The target was a bacterial DUF4440 domain-containing protein.

Target sequence: MTVQADLAAFFADYVEAFARRDPDRLSDLWEPVGLFPSPTGNFAMPRAAFRDHCVTLMEFYRQQGVVRPVGDLLSAEALFPDVAQARMAYRMLGEAGEIIATWEHVYILRRSDRWRISLTIADGEMAAWADKGVDL

Starting nanobody (VHH), numbered sequentially along the chain: QVKLEESGGGLVQAGRSLRLSCAASEHTKFVNNMGWFRQAPGKERESVAVISWRSGITSYADSVKGRFTISRDNAKKTLYLQMNSLKPEDTAVYYCAAEYPGGGQFSSWGQGTQVTVSS

Structure prediction before any mutation:
């Protein structure tokens, strides 16, 4: 199977876990420690802390009126046989199907027994909420 | 928006201890990770310790492991940093920070408290 097909299936699973509010599945799709590079420095998040982060994030999304996240895999590229880069576009939909917010994330994934996320670049999400006037 | 106020800084002799506190007024359920960061003169701000507010899971910079302990008190909405076996290289302004939920970025910052460790 191609890396494109593998990651399409991976991110379908990932987005569905968000949609059904399953933080255990979300965290299982990450490496035991995930990396979050940012302009203020890198932050390493153990899987259990990432689970907590997901719970908080899902509640925040619900407060903003999001009922259904939708993701589109924009690109997937093998950097090495068991290392890949992916770009996802997210649309966060409200109850009437309206787009509440959109952003892109970049991911680095590694494969051992299966693909897992090691790192995400999520700078676009904070900017998207700020552009919508969300006061955090 | 979370408002953060640090206290407990000061001048202390090497080998001694100090405890920093951070009052988190207007803390919301959308803040999970909180942390302590520090910045020495002429250096970049660096992460010292982070705690998950929900579960208490912690992480530490290698330079402080075994000497510093981060903790929190949910009832008081207060974050703590216990700093033991202080060294002159721990001299810095220490900042309390709260994570923005969506990005793994710390978006709310206190004004900082100075810690000076004399040899």
């Amino acid at each position: 199977m191609t890396v494109q097909a593998d990651l399409a299936a991976f991110f379908a699973d990932y987005v569905e876990a968000f949609a059904r509010r399953d933080p255990d599945r979300l965290s299982d799709l990450w490496e035991p420690v995930g990396l979050f590079p940012s302009p203020t420095g890198n932050f390493a998040m153990p899987r259990a802390a990432f689970r907590d982060h997901c719970v908080t994030l899902m509640e925040f999304y619900r407060q903003q009126g999001v009922v259904r996240p939708v993701g589109d895999l924009l690109s997937a590229e093998a950097l090495f046989p068991d290392v890949a880069q992916a770009r996802m576009a997210y649309r966060m939909l409200g109850e009437a199907g309206e787009i509440i917010a959109t952003w892109e994330h970049v991911y680095i994934l590694r494969r051992s027994d299966r693909w897992r996320i090691s790192l995400t670049i999520a700078d676009g999400e904070m900017a998207a909420w700020a552009d919508k006037g969300v006061d955090l | 928006q979370v408002k953060l106020e640090e206290s407990g800084g000061g001048l202390v002799q090497a080998g001694r201890s100090l405890r920093l506190s951070c009052a988190a007024s207007e803390h919301t359920k959308f803040v999970n990770n909180m942390g302590w960061f520090r910045q020495a003169p002429g250096k970049e701000r660096e992460s010292v310790a982070v705690i998950s507010w929900r579960s208490g899971i912690t992480s530490y910079a290698d330079s402080v492991k075994g000497r510093f302990t981060i903790s929190r008190d949910n009832a008081k909405k207060t974050l703590y940093l216990q700093m033991n076996s202080l060294k002159p290289e721990d001299t810095a302004v220490y900042y309390c920070a709260a994570e923005y939920p969506g990005g793994g970025q710390f978006s709310s910052w206190g004004q900082g408290t100075q810690v000076t460790v004399s040899s």

All structures and binding effects described here were predicted by calculation rather than measured.

## Step 1: positions 52 and 102

S52->R in CDR2 and G102->N in CDR3, applied to the starting design, were strongly disfavored by the calculation. Binder S52 had hydrogen-bonded to target D52, while G102 had only grazed target L57, A122 and E125. The variant could not be placed reliably, so its contacts were unknown. Although arginine complements aspartate in charge, it may have been too long for a site that serine already reached. The starting design remained the template, the best design so far.

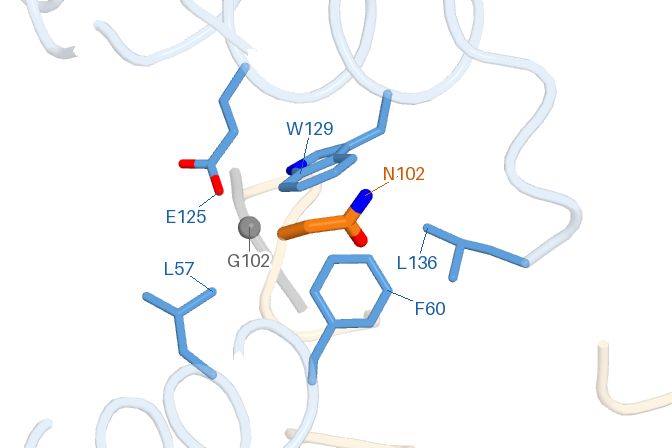
G102->N is overlaid on the template's pose near target L57, F60, E125 and W129, with the old side chain gray, the new one orange and target residues blue. The close-ups each come from a single predicted structure, whose polar contacts are dashed; the description keeps to bonds found in a majority of the models.

## Step 2: positions 55 and 59

With S55->N and S59->K, both in CDR2, predicted affinity was much lower. Binder S55 had also hydrogen-bonded to target D52, whereas S59 had made only marginal contact with target A44. No dependable binding mode emerged. Disruption of the bond to D52 was a plausible cause, but the lysine could also have contributed.

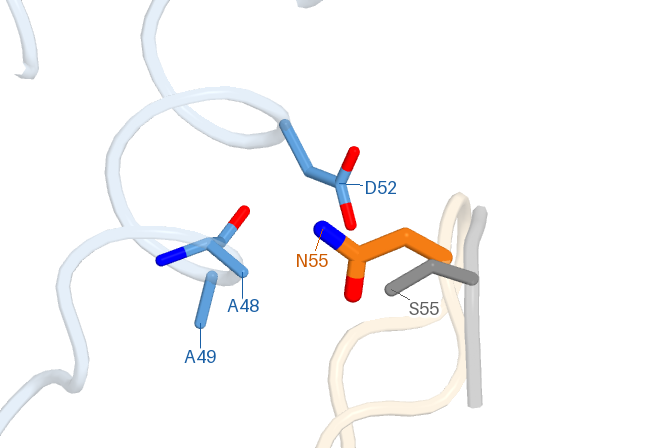
S55->N is overlaid on the template's pose beside target A48, A49 and D52.

## Step 3: positions 32 and 99

The variant carrying N32->Q in CDR1 and E99->D in CDR3 underperformed severely in silico. Binder N32 had rested against target D52 and T56, and E99 had brushed target F43, M45 and H53. Each substitution preserved the functional group and changed the length by one methylene. The resulting complex was too uncertain for contacts to explain so large an effect.

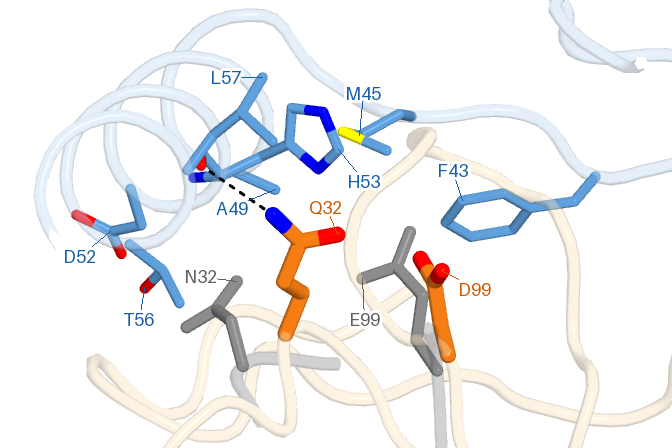
N32->Q and E99->D are shown with target F43, M45, D52, H53 and T56.

## Step 4: positions 54 and 55

R54->G and S55->P in CDR2 were expected to give a much weaker binder. In the template, R54 lay against target D52 and V55 and hydrogen-bonded to target T56, while S55 bonded to target D52. Neither replacement could supply these side-chain bonds, and adjacent glycine and proline residues may also have reshaped the loop. The calculation produced no trustworthy pose in which to check this.

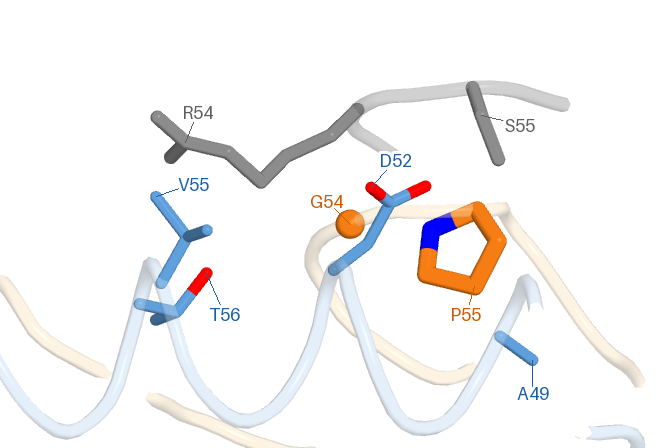
R54->G and S55->P appear alongside target A49, D52, V55 and T56.

## Step 5: positions 30, 99 and 100

F30->W in CDR1 was combined with E99->L and Y100->L in CDR3, and the modelled interface improved. Binder W30 covered target E59, F60 and Q63, as phenylalanine had. L99 packed against target F43 and H53, which glutamate had scarcely reached, suggesting that this aromatic surface preferred a nonpolar partner. L100 retained target M126 but gave up the tyrosine's contacts with W129 and L136.

Elsewhere, binder Q105 gained a hydrogen bond to target T40, N32 left target T56, and N33 and V50 left target F43. The gain could not be assigned to any one substitution, and all three entered the template.

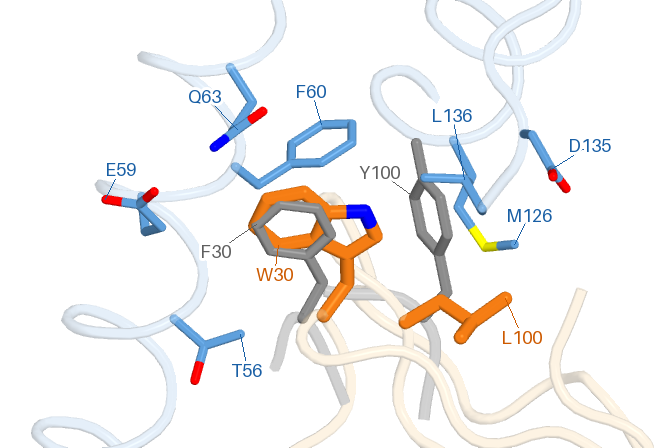
F30->W and Y100->L are shown with target E59, F60, Q63, M126 and L136.

## Step 6: positions 32 and 103

N32->Q together with G103->K in CDR3 lowered predicted affinity. Binder N32 had contacted target D52, whereas Q32 lay against target H53 and T56 and hydrogen-bonded to the histidine's side chain and backbone. K103 reached target M126 and L136, where glycine had only skimmed H53 and M126. Despite these gains, binder L99 lost target H53 and R54 lost target V55. Placing a charge beside nonpolar residues may have been a further cost. Neither substitution was kept.

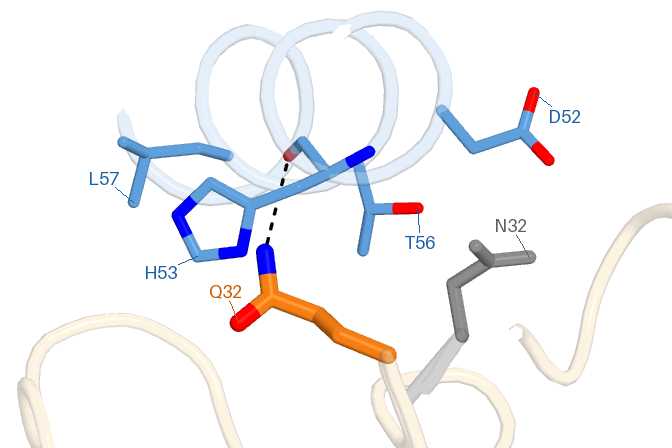
N32->Q is shown next to target D52, H53, T56 and L57.

## Step 7: positions 99 and 101

The CDR3 pair L99->T and P101->Q was heavily disfavored. Binder L99 had engaged target F43 and H53, and P101 had sat against target F60 and L136. No reliable complex was obtained. Both substitutions brought polar groups to largely hydrophobic surfaces, and removing proline may also have loosened the loop.

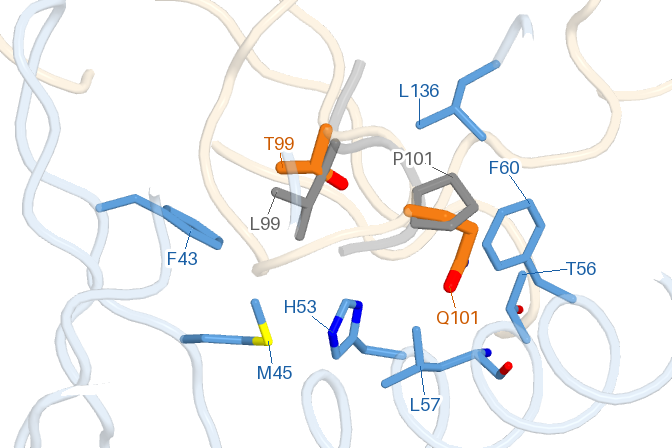
P101->Q and L99->T are drawn with target F43, H53, F60 and L136.

## Step 8: positions 32 and 107

With N32->S in CDR1 and S107->V in CDR3, the design outperformed the template in silico. Binder residue 32 shifted from target D52 to H53 and T56, and its short side chain hydrogen-bonded to H53. V107 contacted target M126 as serine had, but offered a nonpolar surface that was probably better suited to methionine. Binder F37 gained target G41 and L100 gained target L136, while R54 lost target V55 and Q105 lost its bond to target T40. Both substitutions were carried forward, with their separate contributions unresolved.

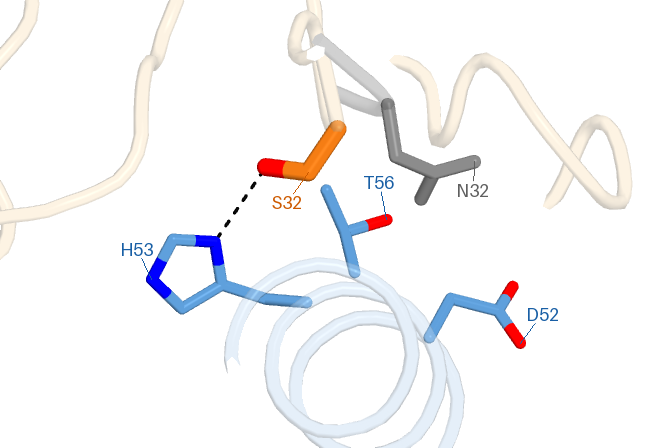
N32->S is shown beside target D52, H53 and T56.

## Step 9: positions 55 and 103

After S55->D and G103->R, the modelled interface deteriorated. Binder D55 bonded to target D52 through its backbone, but brought two negative charges close together where serine had been a neutral partner. R103 leaned on target M126, which glycine had hardly contacted. Binder F37, V107 and W109 lost their respective contacts with target G41, M126 and T40. Charge repulsion was a likely contributor, although the bulky arginine could not be excluded. The template was unchanged.

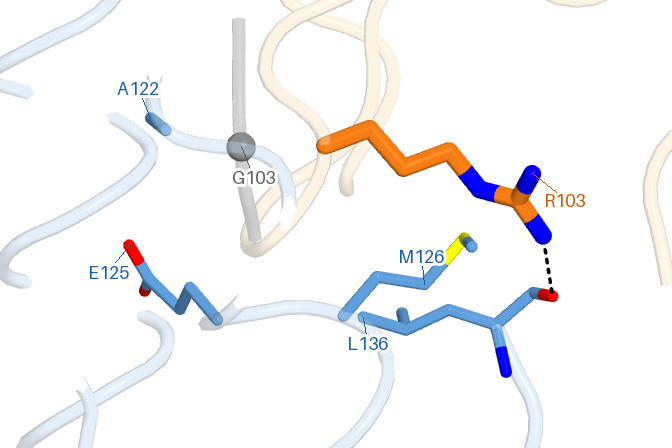
G103->R appears with target A122, E125, M126 and L136.

## Step 10: positions 32, 101 and 106

Combining the reversion S32->N with P101->G and F106->H in CDR3 gave a far lower predicted affinity. Binder N32 touched target D52 and H53 but lacked the serine's hydrogen bond. G101 formed a backbone bond to target H53 while giving up the proline's packing against F60 and L136. F106 had contacted target F43 and bonded through its backbone to T40, whereas H106 lay against target M126. New contacts elsewhere, including binder N33 with target F43 and M45, apparently did not compensate for these losses.

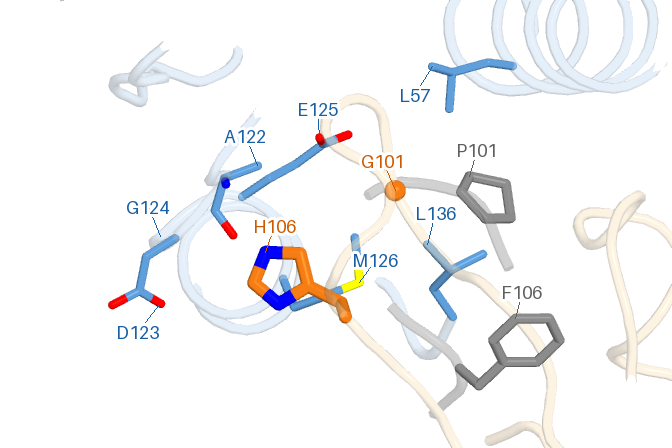
P101->G and F106->H are shown with target L57, A122, M126 and L136.

## Step 11: positions 54 and 104

R54->I in CDR2 and G104->L in CDR3 yielded a design expected to be a stronger binder. Whereas G104 had made only glancing contacts, L104 settled among target F36, F50, H53 and A122, a mostly hydrophobic pocket. I54 stayed against target D52 but gave up the arginine's hydrogen bond to target T56 and salt bridge with E59. Binder I57 also gained target P46. Filling the pocket plausibly outweighed the lost polar interactions, and both substitutions joined the template.

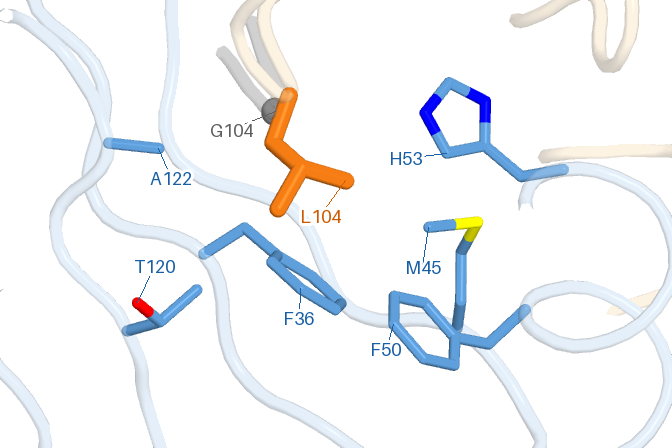
G104->L is shown among target F36, M45, F50, H53, T120 and A122.

## Step 12: positions 99 and 104

Two reversions, L99->E and L104->G, made the modelled interface deteriorate sharply. Binder L99 had packed against target F43, M45 and H53, but glutamate retained only H53, to which it hydrogen-bonded. G104 left the pocket around target F36 and F50 largely empty, and binder S32 lost its own bond to target H53. The new polar interaction appeared to be a poor exchange for two buried leucines.

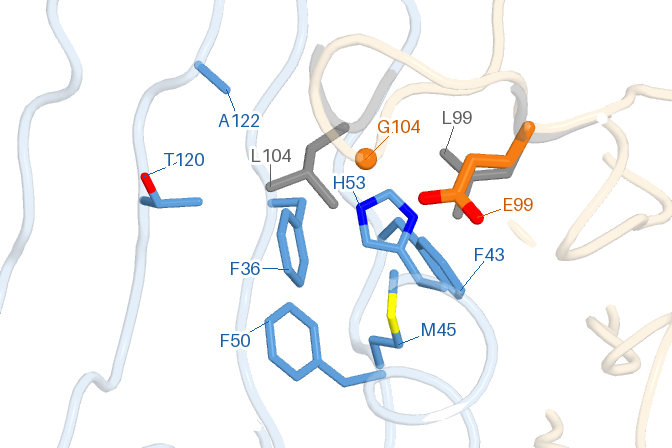
L104->G and L99->E are drawn with target F36, F43, M45, F50 and H53.

## Step 13: positions 32 and 104

S32->K paired with L104->G underperformed by a wide margin in silico. Binder K32 touched target T56 but no longer engaged H53, and glycine again vacated the pocket formed by target F36, F50, H53 and A122. Binder I57 also lost target P46. Together with steps 11 and 12, this pointed to L104 as an anchor, although none of these comparisons changed it alone.

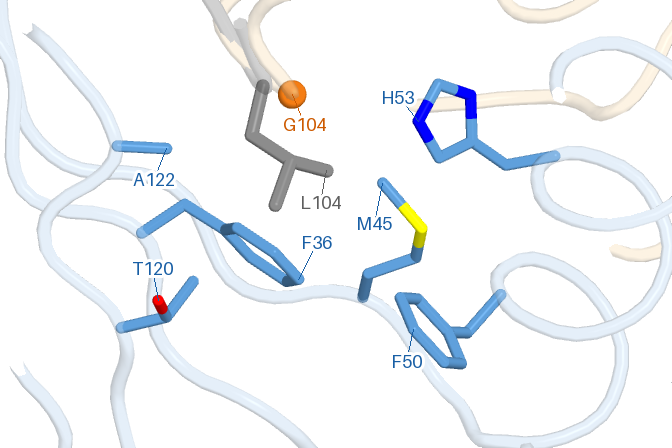
L104->G is shown with target F36, F50, H53 and A122.

## Step 14: positions 29 and 57

K29->L in CDR1 and I57->S in CDR2 were strongly disfavored by the calculation. Binder K29 had hydrogen-bonded to target Q63, whereas leucine, lacking a side-chain donor, only grazed target T56 and E59. I57 had covered target P46 and A48, which the smaller serine scarcely reached. Binder S55 and S59 gained hydrogen bonds, but L104 lost target F50 and V107 lost target M126. Either substitution may therefore have affected how CDR3 was seated.

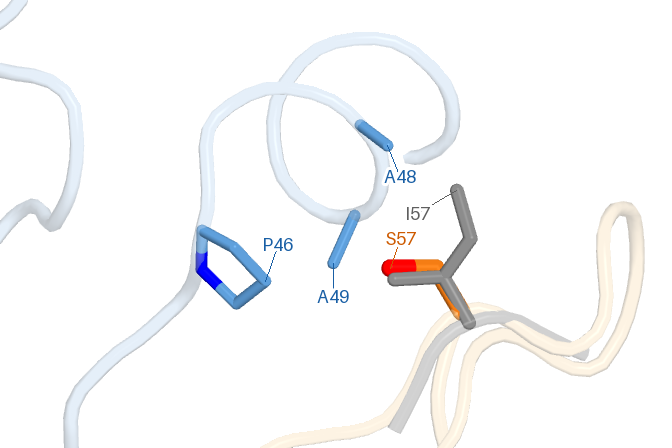
I57->S appears beside target P46, A48 and A49.

## Step 15: positions 100, 102 and 104

With L100->I, G102->D and L104->S in CDR3, predicted affinity fell steeply. Binder I100 kept only a trace of the leucine's contact with target L136. G102 had formed a backbone-to-backbone hydrogen bond with target M126, whereas D102 packed against that residue and bonded to its backbone through the side chain. S104 merely brushed target A122, consistent with a small polar residue being unable to fill the pocket. Binder L99 also lost target F43.

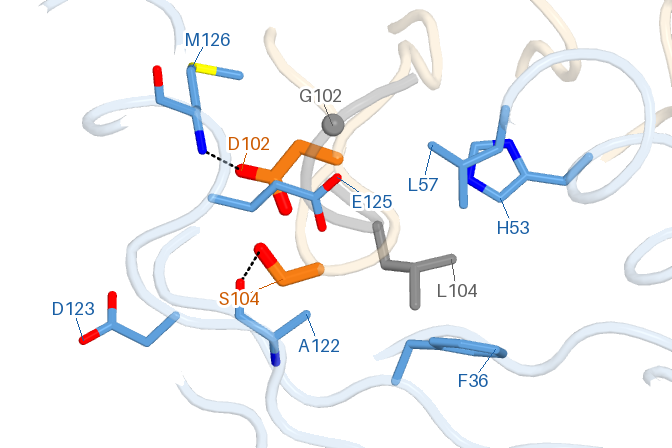
L104->S and G102->D are shown with target F36, H53, A122, E125 and M126.

## Step 16: positions 30, 32 and 100

The variant with W30->L, S32->T and L100->I was expected to be a weaker binder. W30 had spanned target T56, E59, F60, Q63 and L136, of which leucine retained only Q63. Binder T32 hydrogen-bonded to target T56 instead of H53, while I100 kept target L136 and added M126. Binder K29 lost its bond to target Q63. Removal of the broad aromatic surface was a plausible cause, though it was not isolated.

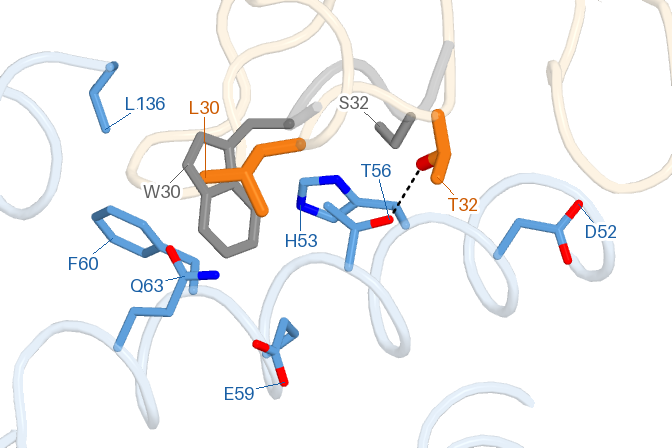
W30->L and S32->T are drawn with target H53, T56, E59, F60, Q63 and L136.

## Step 17: positions 32, 33 and 102

S32->T and N33->L in CDR1, with G102->T in CDR3, left predicted affinity essentially unchanged. Binder T32 preserved the serine's contacts, including the bond to target H53, and L33 packed against target M45, which asparagine had only skimmed. T102 exchanged the glycine's backbone bond to target M126 for contacts with target F60, E125, W129 and L136. Meanwhile, binder L99 lost target M45 and H53, and F37 lost target F43. Gains and losses seemed to cancel, and the template was retained.

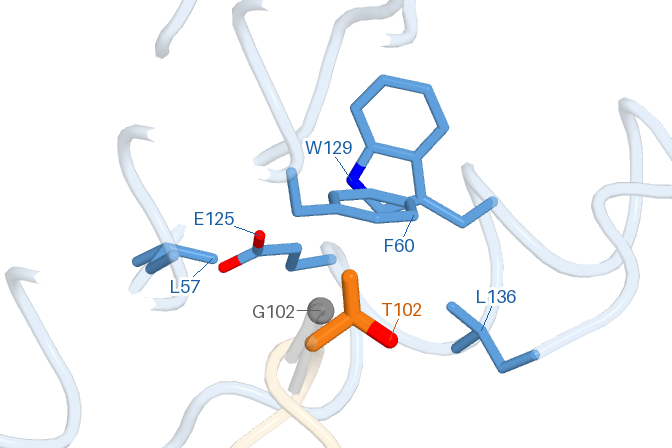
G102->T is shown among target L57, F60, E125, W129 and L136.

## Resulting design and target preferences

The best design was the template from step 11, which carried F30->W, N32->S, R54->I, E99->L, Y100->L, G104->L and S107->V. Its predicted affinity was far higher than that of the starting nanobody, and its interface was modelled with confidence.

Final sequence: QVKLEESGGGLVQAGRSLRLSCAASEHTKWVSNMGWFRQAPGKERESVAVISWISGITSYADSVKGRFTISRDNAKKTLYLQMNSLKPEDTAVYYCAALLPGGLQFVSWGQGTQVTVSS

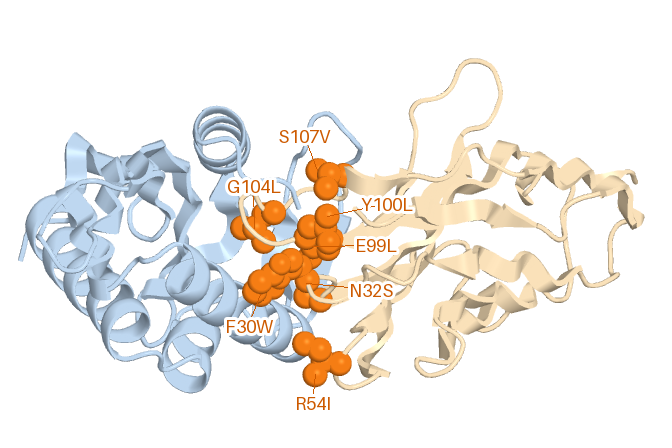
The whole final complex is shown with the target pale blue, the binder pale orange and the side chains that differ from the start as orange spheres.

Because substitutions were always made in groups, preferences at single positions remained inferences. Above all, the predictions favored a hydrophobic CDR3, with leucine at 104 in the pocket of target F36, F50, H53 and A122, and leucine at 99 against target F43, M45 and H53. Binder P101 covered target L57, F60 and L136, F106 met target F43, and L100 and V107 offered aliphatic surfaces to target L136 and M126, respectively.

In CDR1, the predictions favored a large aromatic residue at 30 across target E59, F60 and Q63, a small hydroxyl-bearing residue at 32 bonded to target H53, and a hydrogen-bond donor at 29 for target Q63. In CDR2, they favored serines at 52 and 55 as partners for target D52, and a nonpolar residue at 57 over target P46 and A48. Arginine at binder position 54 was dispensable, and threonine at 102 was tolerated in one combination.

The calculation disfavored designs with small or polar residues at binder positions 99 and 104, replacements for P101, long side chains at 32, a negative charge next to target D52, or lysine or arginine in place of G103. Additional hydrogen bonds generally did not rescue predicted affinity once the central hydrophobic packing was lost.